Student: The target is a bacterial carrier domain-containing protein: MDIQEKIRKFLCEYFIVEQNLDNDASFLESGIVDSTGVLELVLFAEETFGIQVDDHDVIPDNFDSVNQLAAYIARKQREATSESVSIQEHAISC

The starting nanobody, numbered sequentially rather than by an antibody scheme, is: EVQLVESGGRLVRTGGSLRLSCAASGFISGLSYIGWFRQAPGKEREVVAAIFTKNGKLWHADFVKGRFTISRDNAKNTVYLQMNSLKPEDTAVYYCAAVRLLAVPNFEYYWGQGTQVTVSS

Backbone model:
């Protein structure tokens, strides 16, 4: 299941979102994520994709659509993978 | 079960300061975040600030940045909201909340009873 599919699944299960939501549709304008749901999006992203979400990154450019969130997650995964590869290289060496 | 007890809400004048406290007790291990929400009469409840408990990361809503600061006393299991430069639009009931992520998409919520903050002109 790709990043967009996991996000859409979460939105359907937690935010009662219609399955036909456009991947570029604004969460706020669509009424999907209210002001109290942003922290749950952060927890979902961190738990599901193993990333750390910086507080400065919780902005509409990153969190207001399926595609924006997916792009943010992919970027953070590349950053985490670089750090994890370094750690895994040490573990493999043993 | 988690119990949350808020304190510190009162009447203050515009430009004033106030510190809210939230004491957490019970089964607090494994909480995902503890934070502050507020609800003014006739308005939707909104998140004000939170502390992610695993890594201590702080989050503040844009409408309070520079004015409100969340903090935690690890020894006392107490979370604070320092509110400065208060405005009449900050008038609301302030709730402490704790959230536990059980497994995506299942979250468990614990709420305090709220403390009233009133900011006069």
């Amino acid at each position: 299941m790709d990043i967009q599919e996991k996000i859409r699944k979460f939105l359907c299960e937690y935010f009662i979102v219609e399955q036909n939501l456009d991947n570029d549709a604004s969460f706020l304008e669509s009424g999907i994520v209210d002001s109290t749901g942003v922290l749950e999006l952060v927890l979902f992203a961190e738990e599901t994709f193993g990333i750390q979400v910086d507080d400065h990154d919780v902005i509409p450019d990153n969190f207001d659509s399926v595609n924006q969130l997916a792009a943010y997650i992919a970027r953070k995964q590349r950053e985490a993978t670089s750090e994890s590869v370094s750690i895994q290289e040490h573990a493999i060496s043993c | 079960e988690v119990q949350l007890v808020e304190s510190g809400g009162r009447l203050v004048r515009t430009g004033g300061s106030l510190r809210l406290s939230c004491a957490a007790s019970g089964f607090i291990s494994g909480l995902s975040y503890i934070g502050w929400f507020r609800q003014a009469p006739g308005k939707e409840r909104e998140v004000v600030a939170a502390i992610f408990t695993k890594n201590g990361k702080l989050w503040h809503a844009d409408f309070v940045k520079g004015r409100f600061t969340i903090s935690r006393d690890n020894a006392k299991n107490t979370v604070y909201l320092q509110m400065n430069s208060l405005k009449p639009e900050d008038t609301a009931v302030y709730y402490c909340a704790a959230v536990r992520l059980l497994a995506v998409p299942n979250f468990e919520y614990y709420w305090g009873q709220g403390t009233q903050v009133t900011v006069s002109s």

Where do they meet?

Tutor: Mainly along a target helix, where hydrophobic L39, V42 and L43 lie beside acidic E40, E46 and E47. All structures and binding effects here are computed predictions, not measurements.

Student: Binder Y33 touches target L39, E40 and L43; W59 touches V38, L39 and V58; F107 touches F10, Y14, E40 and L43. True or false: Y33F+W59K+F107W strengthens binding.

Tutor: False; predicted binding gets far weaker, with no reliable pose. Lysine may suit that hydrophobic patch poorly, though any of the edits could be responsible.

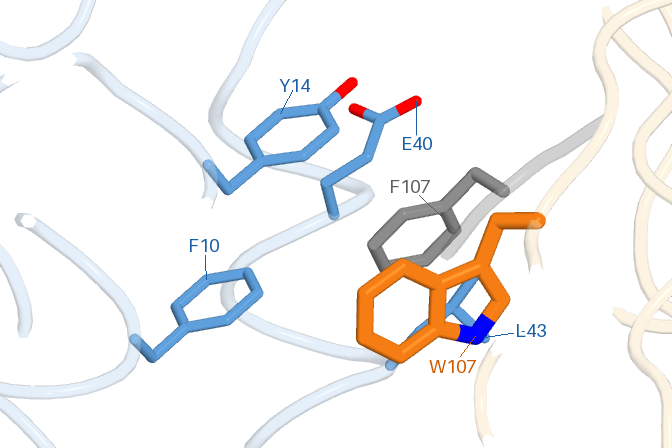
F107W overlaid on the earlier pose near F10, Y14, E40 and L43, with the old side chain gray, the new orange and target residues blue. Each close-up shows one of several predicted models, with close polar atoms joined by dashes; the text goes by what most predictions agree on, which may be fewer bonds.

Student: Binder K57 contacts target V53 and forms a salt bridge with E46; Y109 hydrogen-bonds to Y14 and E40. Is K57M+Y109N a gain-of-affinity change?

Tutor: Yes, predicted affinity improves, making this the current lead. M57 rests against target D54 and D55, while N109 only grazes its partners. Methionine's flexible packing may offset the lost polar bonds.

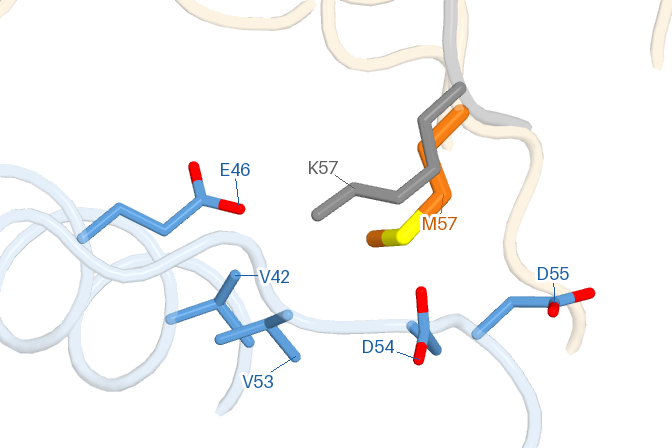
K57M beside target E46, V53, D54 and D55.

Student: Binder Y33 contacts target L39, E40 and L43, N55 grazes E46 and Q52, and L101 touches E47. Is Y33V+N55Y+L101Y likely to harm binding?

Tutor: Yes, it is predicted to be very harmful. No dependable pose emerges, so contacts cannot explain why.

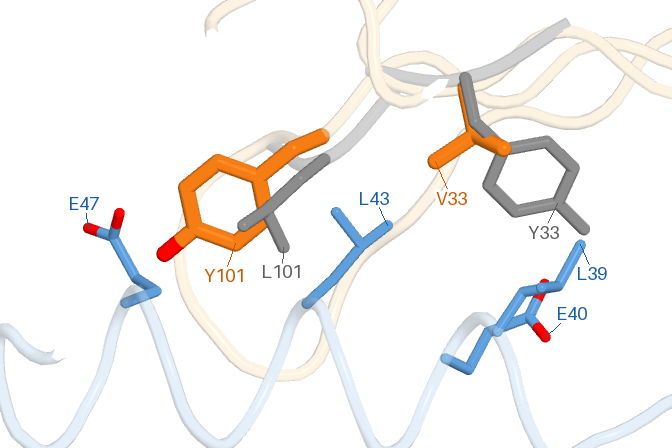
L101Y and Y33V overlaid on the earlier pose near target L39, E40, L43 and E47.

Student: Binder M57 touches target D54 and D55, L58 skims D55, and V99 skims E40 and L43. True or false: M57V+L58S+V99A strengthens binding.

Tutor: False; modelled binding gets weaker. V57 loses target D54, and A99 loses L43, perhaps because shorter side chains cannot reach.

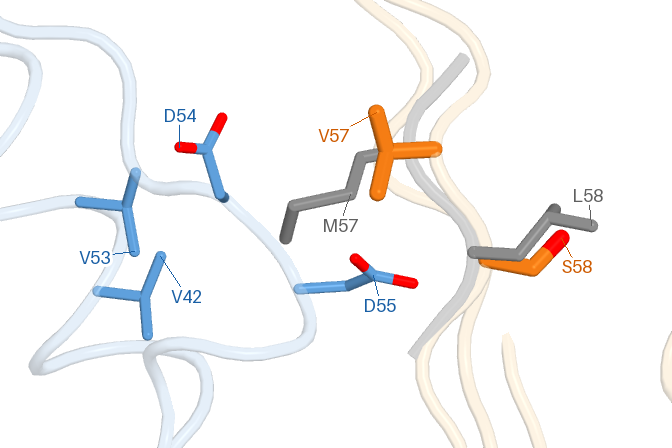
M57V and L58S near target V53, D54 and D55.

Student: In CDR3, L101 touches target E47, while L102 has no steady partner. Does L101Y+L102P gain affinity?

Tutor: No, it greatly reduces predicted affinity. Y101 adds target L43 and F44, but binder V104 loses E47 and P105 loses F10. Proline may distort the loop.

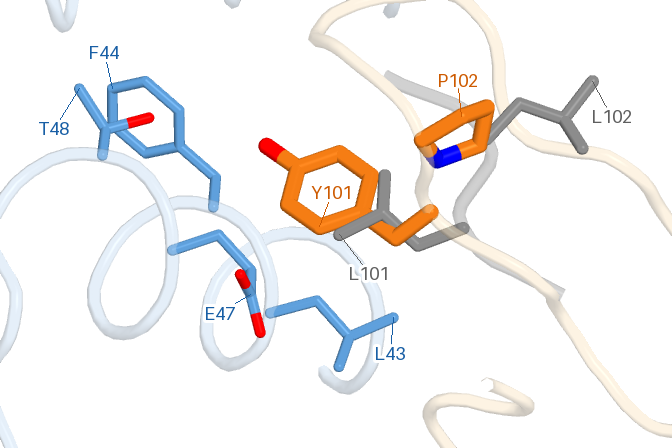
L101Y and L102P near target L43, F44 and E47.

Student: Binder N55 grazes target E46 and Q52. Is pairing its edit with that proline, N55Y+L102P, likely to be harmful?

Tutor: Yes, harm is expected. Y55 packs against target E46, I51 and Q52 and hydrogen-bonds to G50's backbone, but binder V104 loses F10 and F44. Again, proline is the suspect.

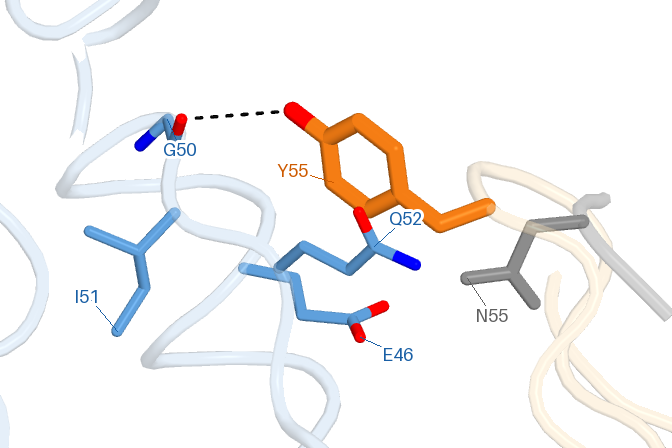
N55Y beside target E46, G50, I51 and Q52.

Student: Binder Y33 hydrogen-bonds to target E40, N55 skims E46 and Q52, and P105 touches F10 and E13. True or false: Y33F+N55R+P105S strengthens binding.

Tutor: False; computed binding gets weaker. R55 forms a salt bridge with target E46 and S105 hydrogen-bonds to E13, while F33 loses E40. Packing lost elsewhere, on target F10, V38 and L39, may outweigh the new bonds.

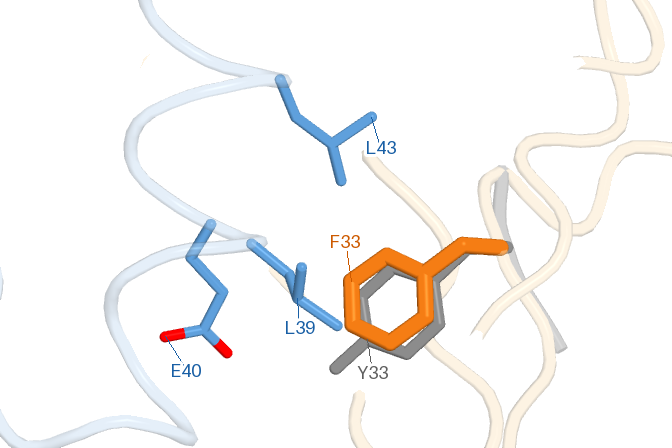
Y33F beside target L39, E40 and L43.

Student: Binder F52 covers target L39, V42 and L43; V99 grazes E40 and L43; F107 touches both, plus F10 and Y14. Does F52M+V99N+F107V gain affinity?

Tutor: No, predicted affinity falls sharply, and the candidate has no trustworthy placement. Removing two aromatic rings plausibly hollows out the interface's hydrophobic core.

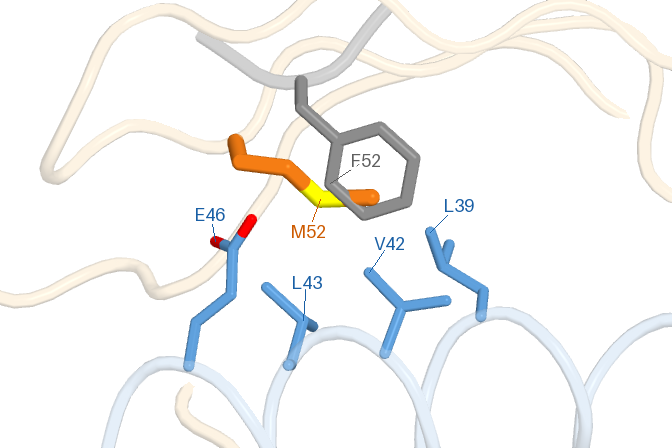
F52M near target L39, V42, L43 and E46.

Student: Binder N55 still skims target E46 and Q52, and P105 touches F10 and E13. Is N55D+P105N likely to be harmful?

Tutor: Yes, severe harm is predicted, with no convincing pose. Aspartate may repel target E46, and asparagine may be too polar beside target F10.

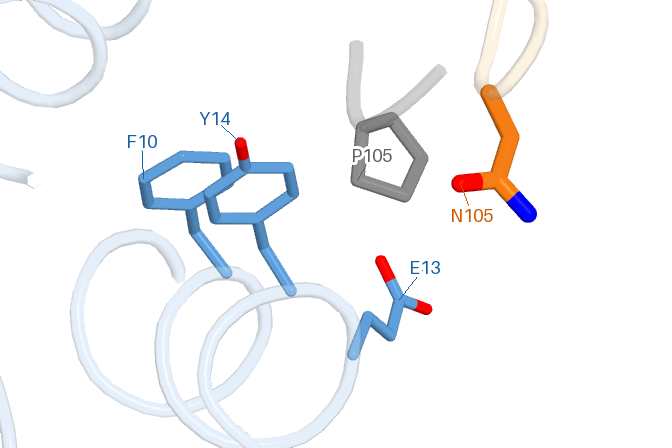
P105N overlaid on the earlier pose near target F10, E13 and Y14.

Student: Binder N55 grazes target E46 and Q52, L101 touches E47, and N109 grazes Y14 and E40. True or false: N55Y+L101Y+N109Y strengthens binding.

Tutor: True, predicted binding improves, and this becomes the current lead. Y55 covers target E46, I51 and Q52; Y101 covers L43, F44 and E47; restored Y109 touches T36 and hydrogen-bonds to E40. Broader aromatic packing may help. N55Y and L101Y also appear in losing candidates, so their companions seem to matter.

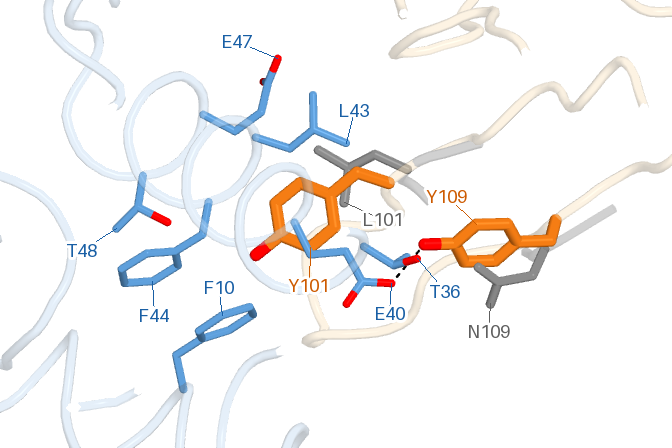
L101Y and N109Y near target T36, E40, L43, F44 and E47.

Student: Binder Y33, in CDR1, now touches just target L39 and L43; N106 has no steady partner. Is Y33V+N106S a gain-of-affinity change?

Tutor: No, predicted affinity is essentially unchanged, so the current lead stays. V33 keeps target L43, and S106 brushes Y14. Binder F37 picks up target L39, possibly compensating for the missing ring.

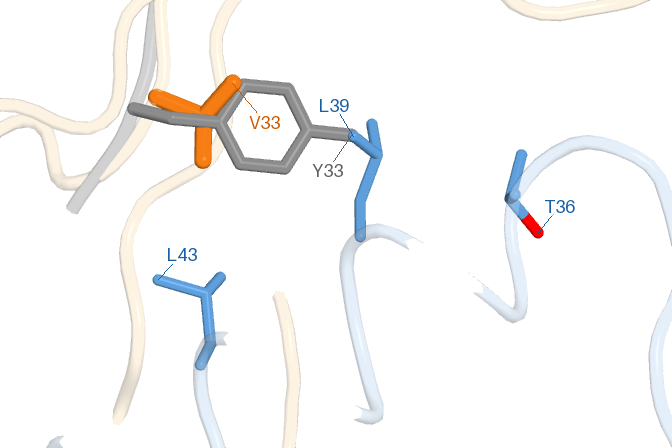
Y33V near target T36, L39 and L43.

Student: Binder Y33 therefore keeps those contacts, and G56 has no stable ones. Is Y33V+G56D likely to be harmful?

Tutor: No, it is expected to be neutral and is not carried forward. Binder V33 and F37 behave as before. D56 finds no steady partner, which may be why its charge is tolerated.

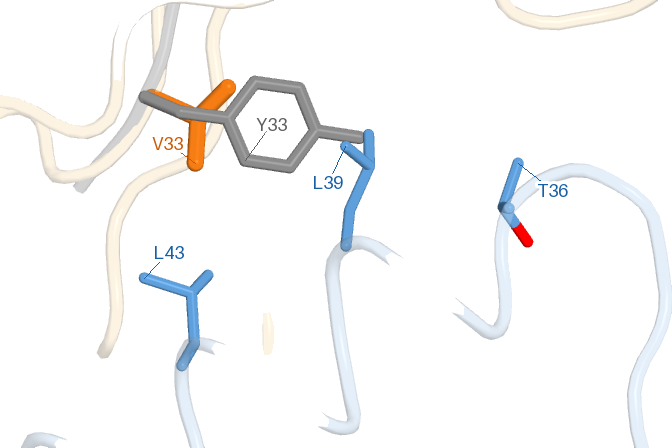
Y33V with target T36, L39 and L43.

Student: Binder Y33 touches target L39 and L43, K54 forms a salt bridge with E47, and Y101 covers L43, F44 and E47. True or false: Y33F+K54S+Y101R strengthens binding.

Tutor: False; modelled binding gets far weaker. F33 keeps its contacts, but S54 only brushes target E46. R101 pairs with target E47 while losing L43 and F44, apparently a poor trade.

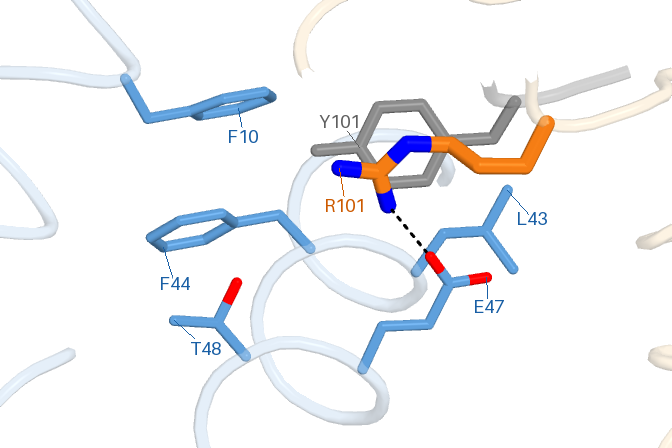
Y101R near target L43, F44 and E47.

Student: Starting from those same contacts, does K54S+Y101R alone gain affinity?

Tutor: No, predicted affinity again drops steeply, so the loss does not require Y33F. R101 again bridges to target E47, and S54 has no lasting contact. Losing the lysine's bridge, the tyrosine's packing or both could explain it.

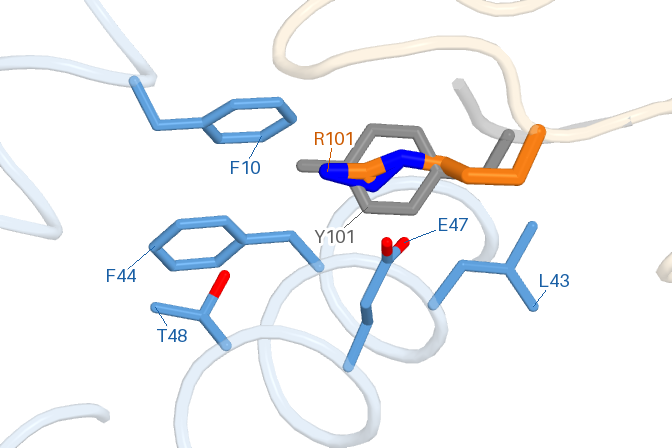
Y101R with target F10, L43, F44, E47 and T48.

Student: Binder Y33 touches target L39 and L43, A103 has no steady partner, and P105 touches F10 and E13. Is Y33V+A103S+P105A likely to be harmful?

Tutor: No, it is predicted to be beneficial and becomes the current lead. A105 keeps target F10 and E13 and adds Y14, V33 keeps L43, and S103 stays unengaged. Since Y33V appears in two neutral candidates, the CDR3 edits probably contribute, perhaps by letting the loop settle closer.

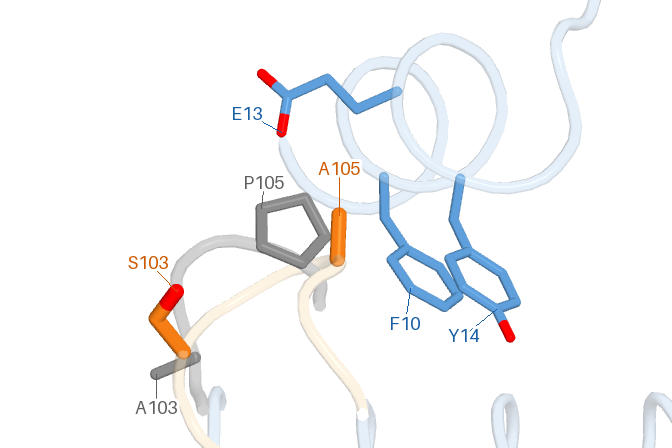
P105A and A103S near target F10, E13 and Y14.

Student: In CDR2, F52 covers target L39, V42 and L43, and Y55 covers E46, I51 and Q52. True or false: F52Y+Y55L strengthens binding.

Tutor: False; predicted binding gets far weaker. Y52 keeps its packing and hydrogen-bonds to target L39's backbone, but L55 retains only Q52. Burying a hydroxyl may be costly, as may losing the ring at binder position 55.

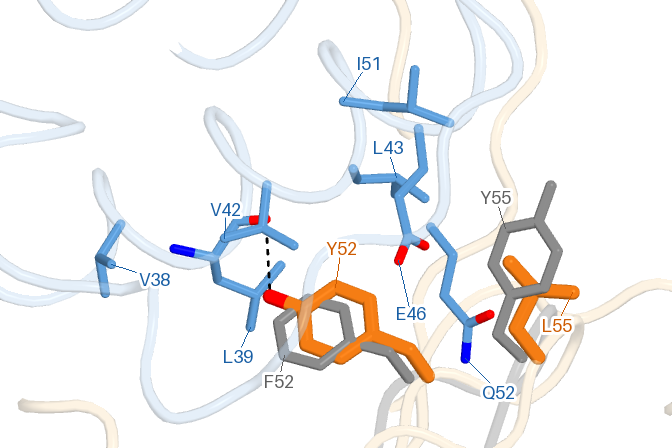
F52Y and Y55L near target L39, V42, L43, E46, I51 and Q52.

Student: Which candidate is best overall?

Tutor: The one carrying Y33V+N55Y+K57M+L101Y+A103S+P105A, predicted to be far better than the start, with a confidently modelled interface: EVQLVESGGRLVRTGGSLRLSCAASGFISGLSVIGWFRQAPGKEREVVAAIFTKYGMLWHADFVKGRFTISRDNAKNTVYLQMNSLKPEDTAVYYCAAVRYLSVANFEYYWGQGTQVTVSS

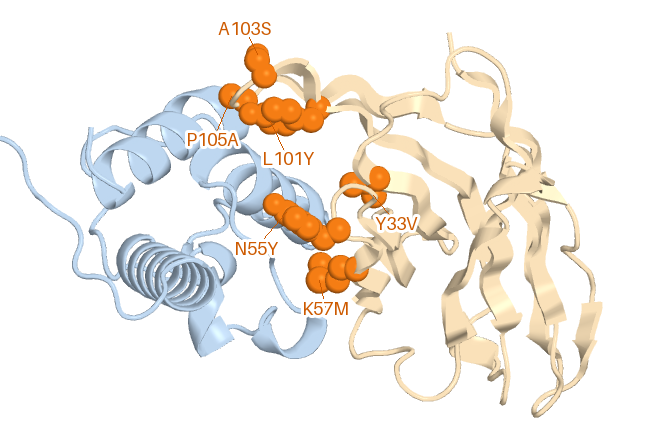
The final complex, with the target pale blue, the binder pale orange and side chains differing from the start as orange spheres.

Student: What does this target want from a binder?

Tutor: The predictions favor a hydrophobic core: binder F52 over target L39, V42 and L43, F107 against F10 and Y14, and W59 on V38 and V58. Around it, they favor binder tyrosines at 55, 101 and 109, meeting target E46, E47 and E40 respectively. They also favor binder K54 paired with target E47 and a long methionine at 57 along target V53 to D55. Small side chains can serve at binder 105 and, in the later designs, at 33.

They disfavor proline at binder 102, aspartate at 55 and replacing the core aromatics, although each warning comes from combined edits. New hydrogen bonds or salt bridges repeatedly fail to rescue candidates that give up packing.